# Mutating a nanobody against UPF0250 protein E2O54_03995

The target is UPF0250 protein E2O54_03995 from a Gammaproteobacteria bacterium.

Target sequence: MSDQQSPRIEFPCDYPIKIVGENRADFITKVVEVTRRHAPEVTLAQVRVRNSREGNYASVTITIRATGEAQLKRLHADLQTYAAVRLVL

Starting nanobody, numbered sequentially along the chain: QVQLQESGGGLVQPGGSLRLSCIASGRISSINFLGWFRQVPGKERTFVSGIDLILGIIYYVNSVKGRFTISRDRAKNTVYLQMNSLKPEDTAVYYCAADLLHDDDFYWGQGTQVTVSS

This is the structural model for those sequences.
């Protein structure tokens, strides 16, 4: 139950969703694949990757054309089904 | 810029409880996530718990589920971490973290030490 103190998002918008997880060989590819099921317009041009200092974790930022809260919730849920995903922002 | 100030750390016996607080100030209208990470010396910071402020989704790492509860006071721009049933492995510096929707990096507080001594 959000109130007026939280960020307001007006849809549609460019939304830089951030996925943090284990730095496995297939992590980036899997995260992009899952994201494209919900935002088919995503290409590698919208993907940015940062590894942790020790290389154990990766942070992937994918900018999508977000169409609504329902899309974001479905994408969050879908990403969480992948065991390597720790946090979706 | 966003500034984060943690408080509530301390020394506690196993099984005890502590409540951490994090007050956010500055450009707070853009914060889309507030949460907690912890760090043991010589290791990377690791995720503990957080709140997605846009979707209202609450996250916990598996090792703290059922023991830690995250909550927020929207009026005070404050997030709390209630830590119950504390174990020695919970000993760490706890950092408040904020993510702003269009920034690449997290904003971090200075940390608060939690020590659980058997």
């Amino acid at each position: 139950m959000s109130d007026q103190q939280s960020p307001r998002i007006e849809f549609p918008c460019d939304y830089p969703i951030k996925i943090v997880g284990e730095n496995r060989a297939d992590f980036i590819t899997k995260v992009v694949e899952v994201t494209r099921r919900h935002a088919p317009e995503v290409t590698l041009a919208q993907v940015r990757v940062r590894n942790s200092r020790e290389g154990n974790y990766a942070s992937v930022t994918i900018t999508i054309r977000a169409t609504g809260e329902a899309q974001l919730k479905r994408l969050h849920a879908d990403l969480q089904t992948y065991a390597a995903v720790r946090l979706v922002l | 810029q966003v500034q984060l100030q943690e408080s509530g750390g301390g020394l506690v016996q196993p099984g005890g409880s502590l409540r951490l607080s994090c007050i956010a100030s500055g450009r707070i209208s853009s914060i889309n996530f507030l949460g907690w990470f912890r760090q043991v010396p010589g290791k990377e910071r690791t995720f503990v718990s957080g709140i997605d402020l846009i979707l209202g989704i609450i996250y916990y790492v598996n090792s703290v589920k059922g023991r830690f509860t995250i909550s927020r006071d929207r009026a005070k721009n404050t997030v709390y971490l209630q830590m119950n049933s504390l174990k020695p492995e919970d000993t760490a510096v706890y950092y408040c973290a904020a993510d702003l929707l269009h920034d690449d990096d997290f904003y971090w507080g200075q940390g608060t030490q939690v020590t659980v001594s058997s």

All structures and binding effects described here come from computation rather than measurement.

## S30->L and L101->A

Q: The starting nanobody is the first template, meaning the best design so far. Its S30 (CDR1) grazes target P7, and its L101 (CDR3) rests on target Y15 and P16. Do S30->L and L101->A improve predicted affinity?

A: No, it drops sharply. No reliable bound structure emerges. Alanine probably sacrifices useful hydrophobic contact, though either mutation could be responsible.

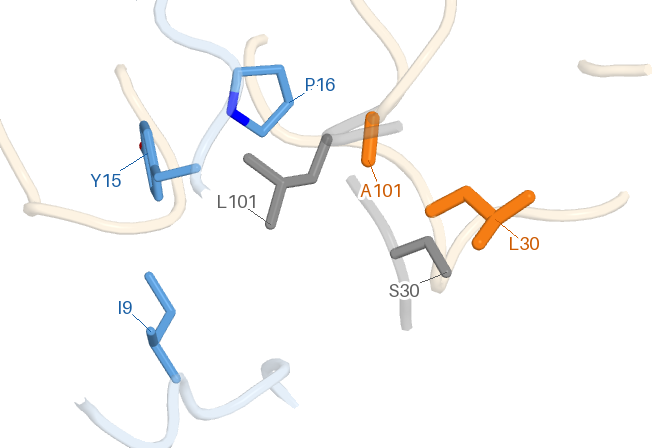
L101->A and S30->L, with old side chains gray, new ones orange, and target I9, Y15 and P16 blue. The close-ups each come from a single predicted structure, whose polar contacts are dashed; only those that persist from model to model count as bonds in the text.

## L101->F

Q: L101->F alone puts a ring where leucine meets target Y15 and P16. Is modelled binding diminished?

A: No, it is about the same, and the template keeps leucine. Phenylalanine retains both contacts and reaches target I9, suggesting room for a larger hydrophobe but little reward.

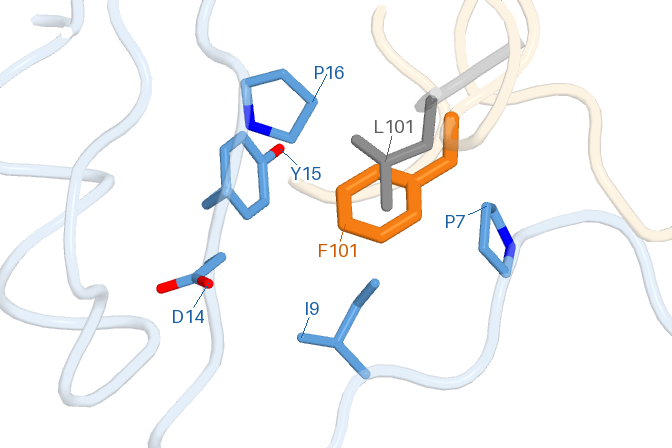
L101->F with target P7, I9, D14, Y15 and P16.

## H102->M and D105->W

Q: In CDR3, H102 lies against target P16, and D105 forms a salt bridge with target R50. Do H102->M and D105->W raise, lower or preserve predicted binding?

A: They lower it. The variant cannot be placed confidently on the target. Tryptophan cannot supply the charge that pairs with R50, a plausible cost, but methionine may also contribute.

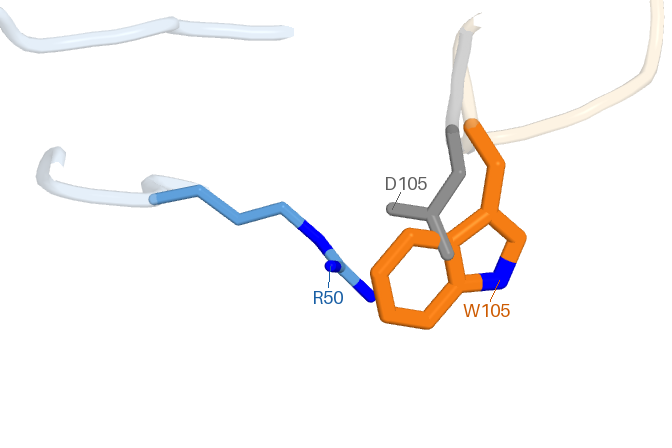
D105->W with target R50.

## S29->I and L101->Y

Q: S29 in CDR1 brushes target P7, while binder L101 contacts target Y15 and P16. If I introduce S29->I and L101->Y, does computed binding go down?

A: Yes, it drops, leaving no dependable structure to inspect. Since phenylalanine is tolerated at 101, suspicion falls on tyrosine's hydroxyl or the bulkier residue at 29.

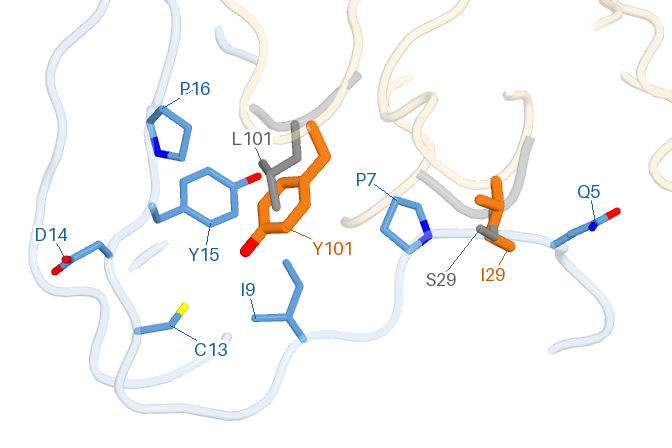
L101->Y and S29->I with target residues including P7, I9, Y15 and P16.

## F33->L

Q: F33 in CDR1 sits against L87 and L89 on the target's last strand. Could you tell me whether F33->L improves predicted affinity?

A: No, affinity is predicted to drop. The binding arrangement becomes uncertain. Leucine is also hydrophobic, so this patch probably needs the ring's size or flat shape.

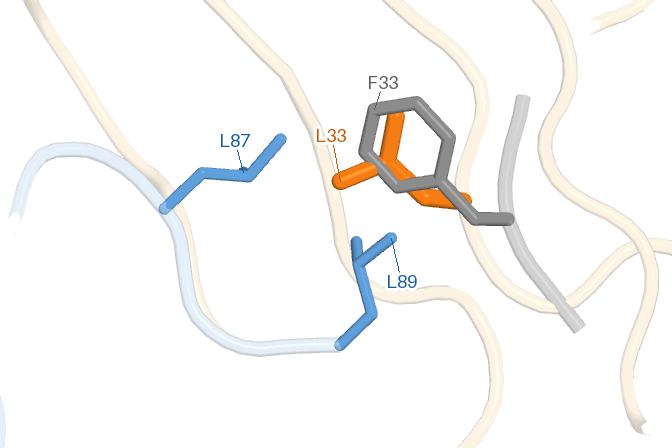
F33->L with target L87 and L89.

## D52->L

Q: D52 in CDR2 makes only marginal contact with target H76, V88 and L89. Is modelled binding diminished in the D52->L variant?

A: No, it is enhanced, and this variant becomes the template. Leucine settles against target H76 and L89, while binder L53 gains contact with target P7. The likely benefit is replacing a charge, costly to shield from water, with a side chain suited to this largely nonpolar surface.

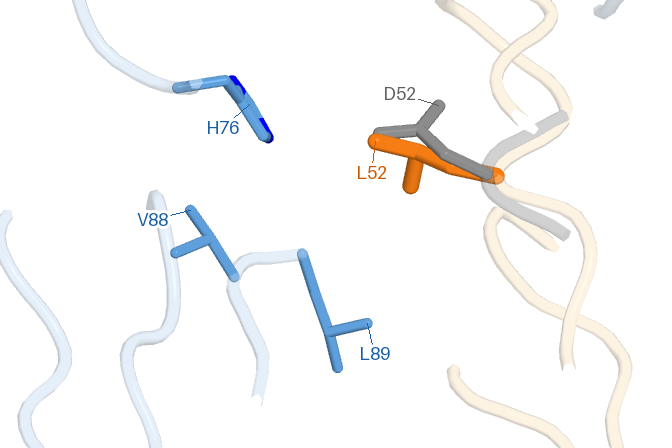
D52->L with target H76, V88 and L89.

## L55->F and D104->E

Q: L55 (CDR2) leans on target helix residues L72, K73 and H76. D104 (CDR3) has a salt bridge to target R48 and a backbone hydrogen bond to target R50. Do L55->F and D104->E raise, lower or preserve predicted binding?

A: They roughly preserve it, and the template stays. Phenylalanine adds target E69 to the helix contacts, but glutamate scarcely engages either arginine. Gains, including contacts elsewhere, may offset losses.

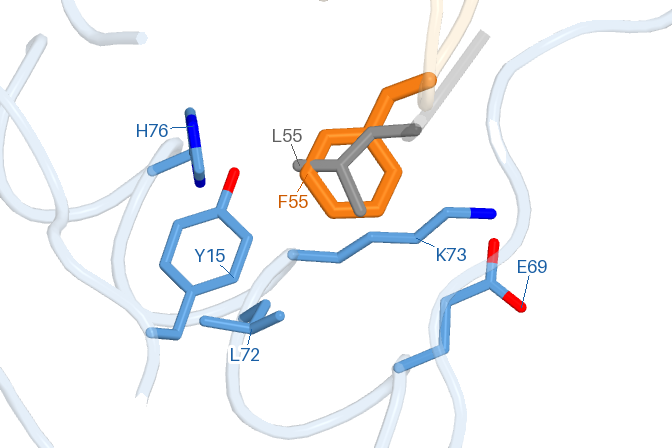
L55->F with target Y15, E69, L72, K73 and H76.

## N32->Y and D99->Q

Q: N32 (CDR1) skims target Y15 and L89, while D99 (CDR3) touches L89 and forms a salt bridge with target K18. If I introduce N32->Y and D99->Q, does computed binding go down?

A: Yes, it falls. Tyrosine meets target P7, and glutamine keeps L89 but loses K18. The missing charge pair is a likely cause, although this variant does not isolate it.

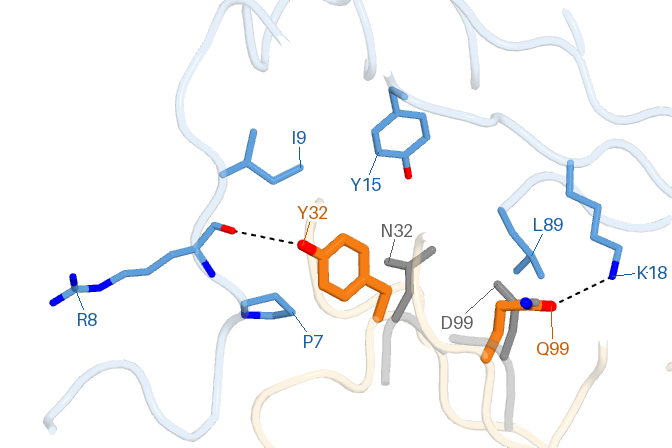
D99->Q and N32->Y with target residues including P7, Y15, K18 and L89.

## L52->F and L53->Y

Q: In CDR2, L52 contacts target H76 and L89, and L53 contacts target P7. Do L52->F and L53->Y improve predicted affinity?

A: No, it drops. Phenylalanine trades target H76 for L87, tyrosine only grazes target Q5, S6 and P7, and binder F33 loses L87. A ring at 52 may crowd F33, though tyrosine could share the blame.

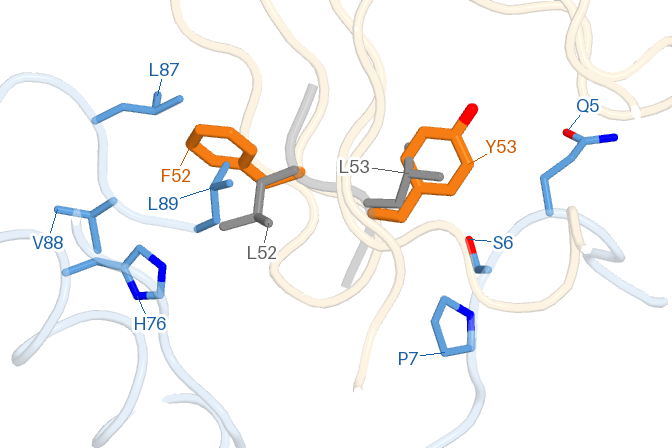
L52->F and L53->Y with target residues including P7, H76, L87 and L89.

## F33->I and F106->Y

Q: Binder F33 covers target L87 and L89, and F106 in CDR3 also touches L89. Is modelled binding diminished with F33->I and F106->Y?

A: Yes, greatly, and no trustworthy complex results. This fits the suspected need for a ring at 33, but adding a hydroxyl near a target leucine may hurt too.

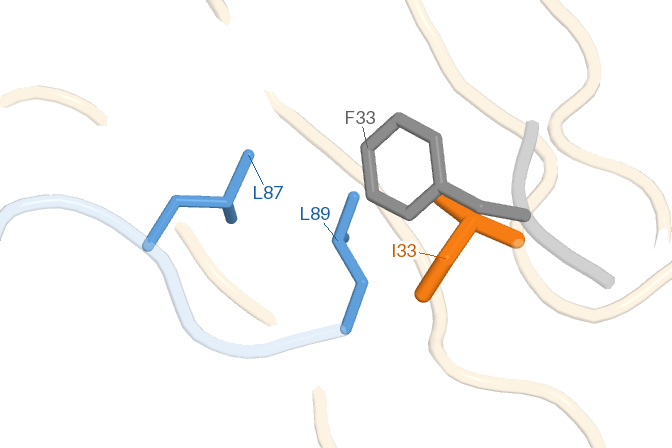
F33->I with target L87 and L89.

## L100->F and F106->W

Q: In CDR3, the L100 backbone hydrogen-bonds to target K18, and F106 rests on target L89. Do L100->F and F106->W raise, lower or preserve predicted binding?

A: They raise it, and both enter the template. The backbone bond persists, tryptophan spans target L87 and L89, and binder Y59 gains contact with target Q80. Broader hydrophobic coverage may help, but neither mutation can be credited alone.

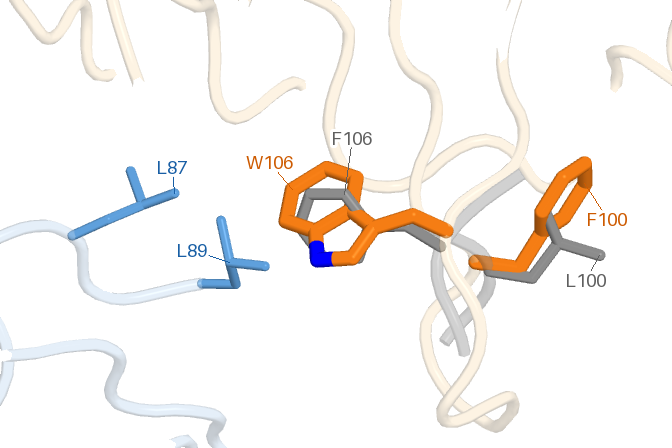
F106->W and L100->F with target L87 and L89.

## I31->A and L101->E

Q: I31 in CDR1 hardly reaches target P7, while binder L101 lies on target Y15 and P16. If I introduce I31->A and L101->E, does computed binding go down?

A: Yes, steeply. Alanine makes no lasting contact, glutamate keeps only P16, and binder L55 loses target K73 and H76. A charge probably suits the nonpolar patch at 101 poorly, and alanine might also unsettle CDR1.

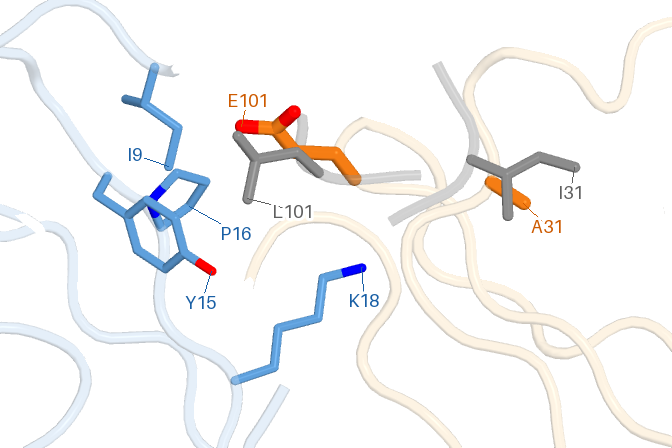
L101->E and I31->A with target I9, Y15, P16 and K18.

## L53->K

Q: L53 in CDR2 touches P7 in the target's N-terminal loop. Could you tell me whether L53->K improves predicted affinity?

A: No, it is about level, so the template is unchanged. Lysine contacts target S6 instead, and binder I54 loses P7. Tolerance of a charge suggests that position 53 is partly exposed to water.

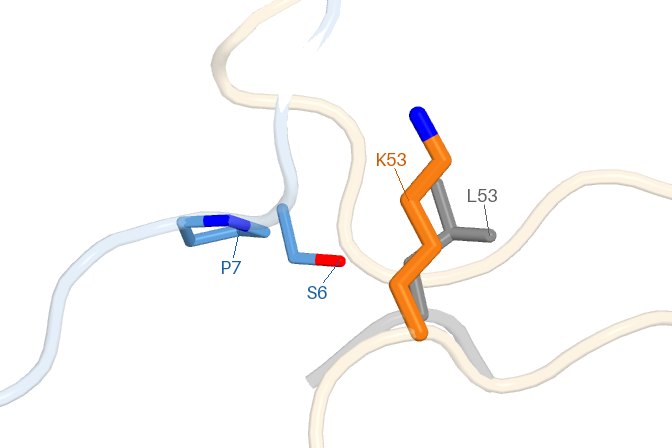
L53->K with target S6 and P7.

## S30->E and D103->E

Q: S30 (CDR1) now has no consistent target contact, and D103 (CDR3) hydrogen-bonds through its backbone to target K18. Is modelled binding diminished with S30->E and D103->E?

A: No, it is enhanced, and both join the template. Neither position changes its contacts. Elsewhere, binder Y59 gains a hydrogen bond to target Q80 and contact with V88, while some packing disappears, including that of binder W106 against target L87. These contacts do not clearly explain the gain.

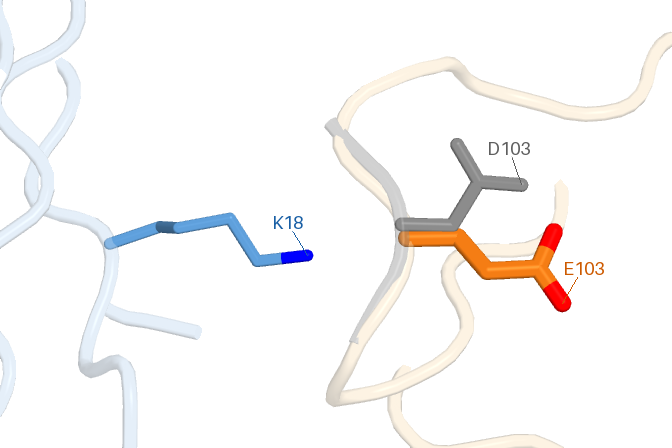
D103->E with target K18.

## L53->I

Q: Binder L53 still rests against target P7. Does L53->I raise, lower or preserve predicted binding?

A: It roughly preserves it, and the template retains leucine. Isoleucine touches target S6, and binder W106 regains target L87. As with lysine, the contact between position 53 and P7 seems dispensable.

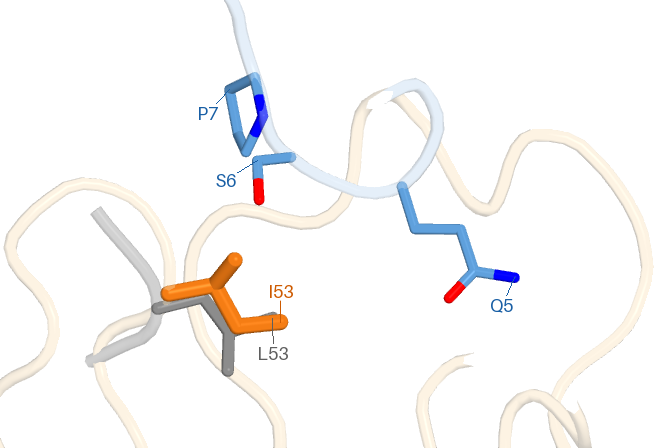
L53->I with target Q5, S6 and P7.

## L52->F and L55->D

Q: In CDR2, L52 meets target H76 and L89, while L55 lies along target E69, L72, K73 and H76. If I introduce L52->F and L55->D, does computed binding go down?

A: Yes, by a large margin, and the nanobody's placement is unresolved. Aspartate probably forfeits hydrophobic contact with the helix and may repel E69. Phenylalanine at 52 is also suspect, since both variants carrying it fare worse.

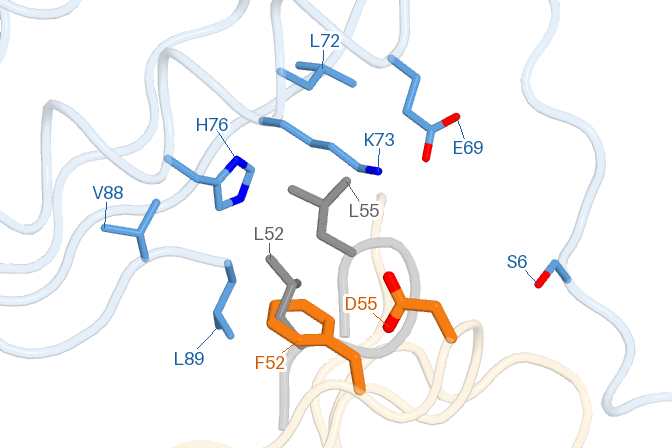
L52->F and L55->D with target residues including E69, L72, K73, H76 and L89.

## F100->Q

Q: F100 in CDR3 engages target K18 through a backbone hydrogen bond. Does F100->Q improve predicted affinity?

A: No, it drops. The backbone bond survives, and binder Y59 loses packing against target V88, but other contacts appear, including a hydrogen bond from binder N32 to target Y15. The contacts leave the cause unclear; perhaps the ring supports the shape of CDR3.

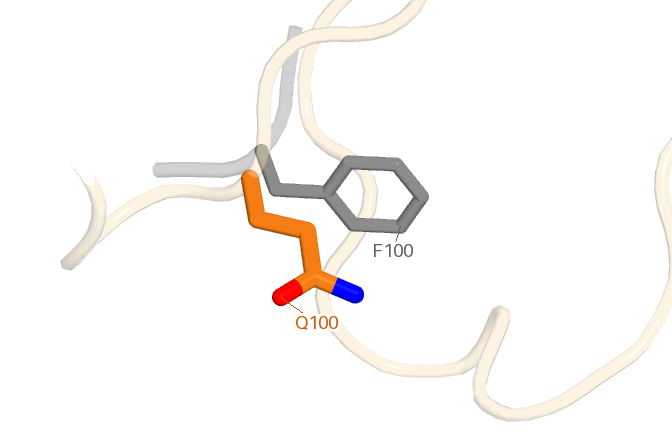
F100->Q, with no target residue near enough to draw.

## S29->G

Q: S29 in CDR1 lightly brushes target S6, P7 and R8. Is modelled binding diminished in the S29->G variant?

A: No, it is essentially undiminished, and the template keeps serine. Glycine grazes only P7, and binder W106 picks up target L87. The serine side chain apparently contributes little.

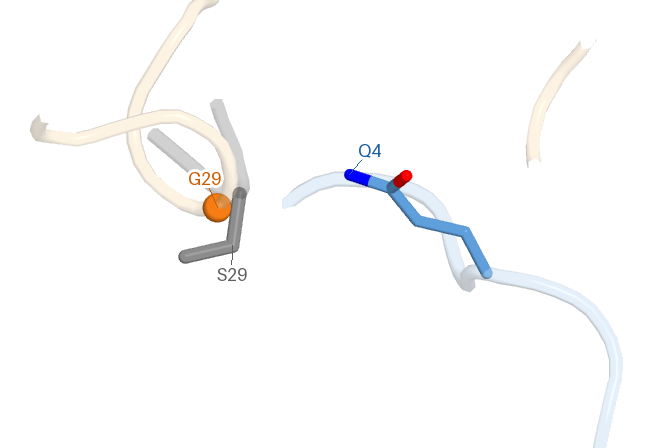
S29->G with target Q4.

## The resulting design

The best design carries D52->L, L100->F, F106->W, S30->E and D103->E. Its predicted binding is far better than that of the starting nanobody, with moderate confidence in the modelled interface.

Final sequence: QVQLQESGGGLVQPGGSLRLSCIASGRISEINFLGWFRQVPGKERTFVSGILLILGIIYYVNSVKGRFTISRDRAKNTVYLQMNSLKPEDTAVYYCAADFLHEDDWYWGQGTQVTVSS

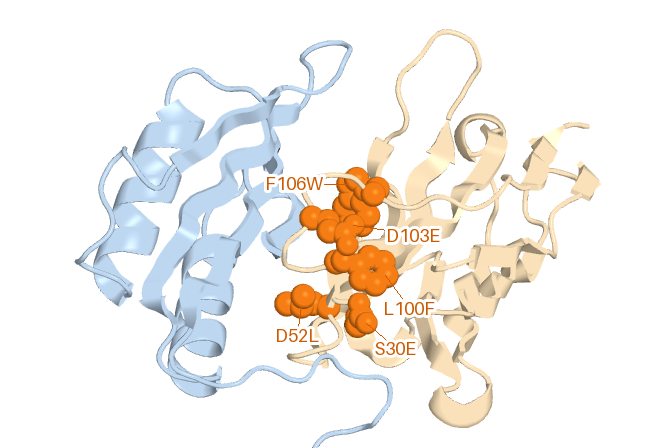
The final complex, with the target pale blue, the binder pale orange and the mutated side chains as orange spheres.

## What this target wants from a binder

The predictions favor hydrophobic coverage of the target's L87 to L89 strand by binder F33, F47, L52, Y59 and W106. Single mutations support phenylalanine over leucine at 33 and leucine over aspartate at 52. Leucine or phenylalanine appears to suit both position 55, against the target helix, and position 101, against target Y15 and P16. Phenylalanine is favored over glutamine at 100, even though its contact is through the backbone.

Around this core, the favored designs keep acidic binder residues D99, D104 and D105 paired with target K18, R48 and R50, respectively. None of these bridges is tested alone, and one variant loses the R48 bridge without a net predicted cost. Framework E44 adds hydrogen bonds to the target loop from S52 to N56. Glutamates at binder positions 30 and 103 are favored together for unclear reasons, while position 53 accepts leucine, isoleucine or lysine.

The predictions argue against removing the ring at binder position 33. More tentatively, because the evidence comes from paired mutations, they discourage phenylalanine at 52, aspartate at 55, alanine, glutamate or tyrosine at 101, and loss of the negative charge at 99 or 105.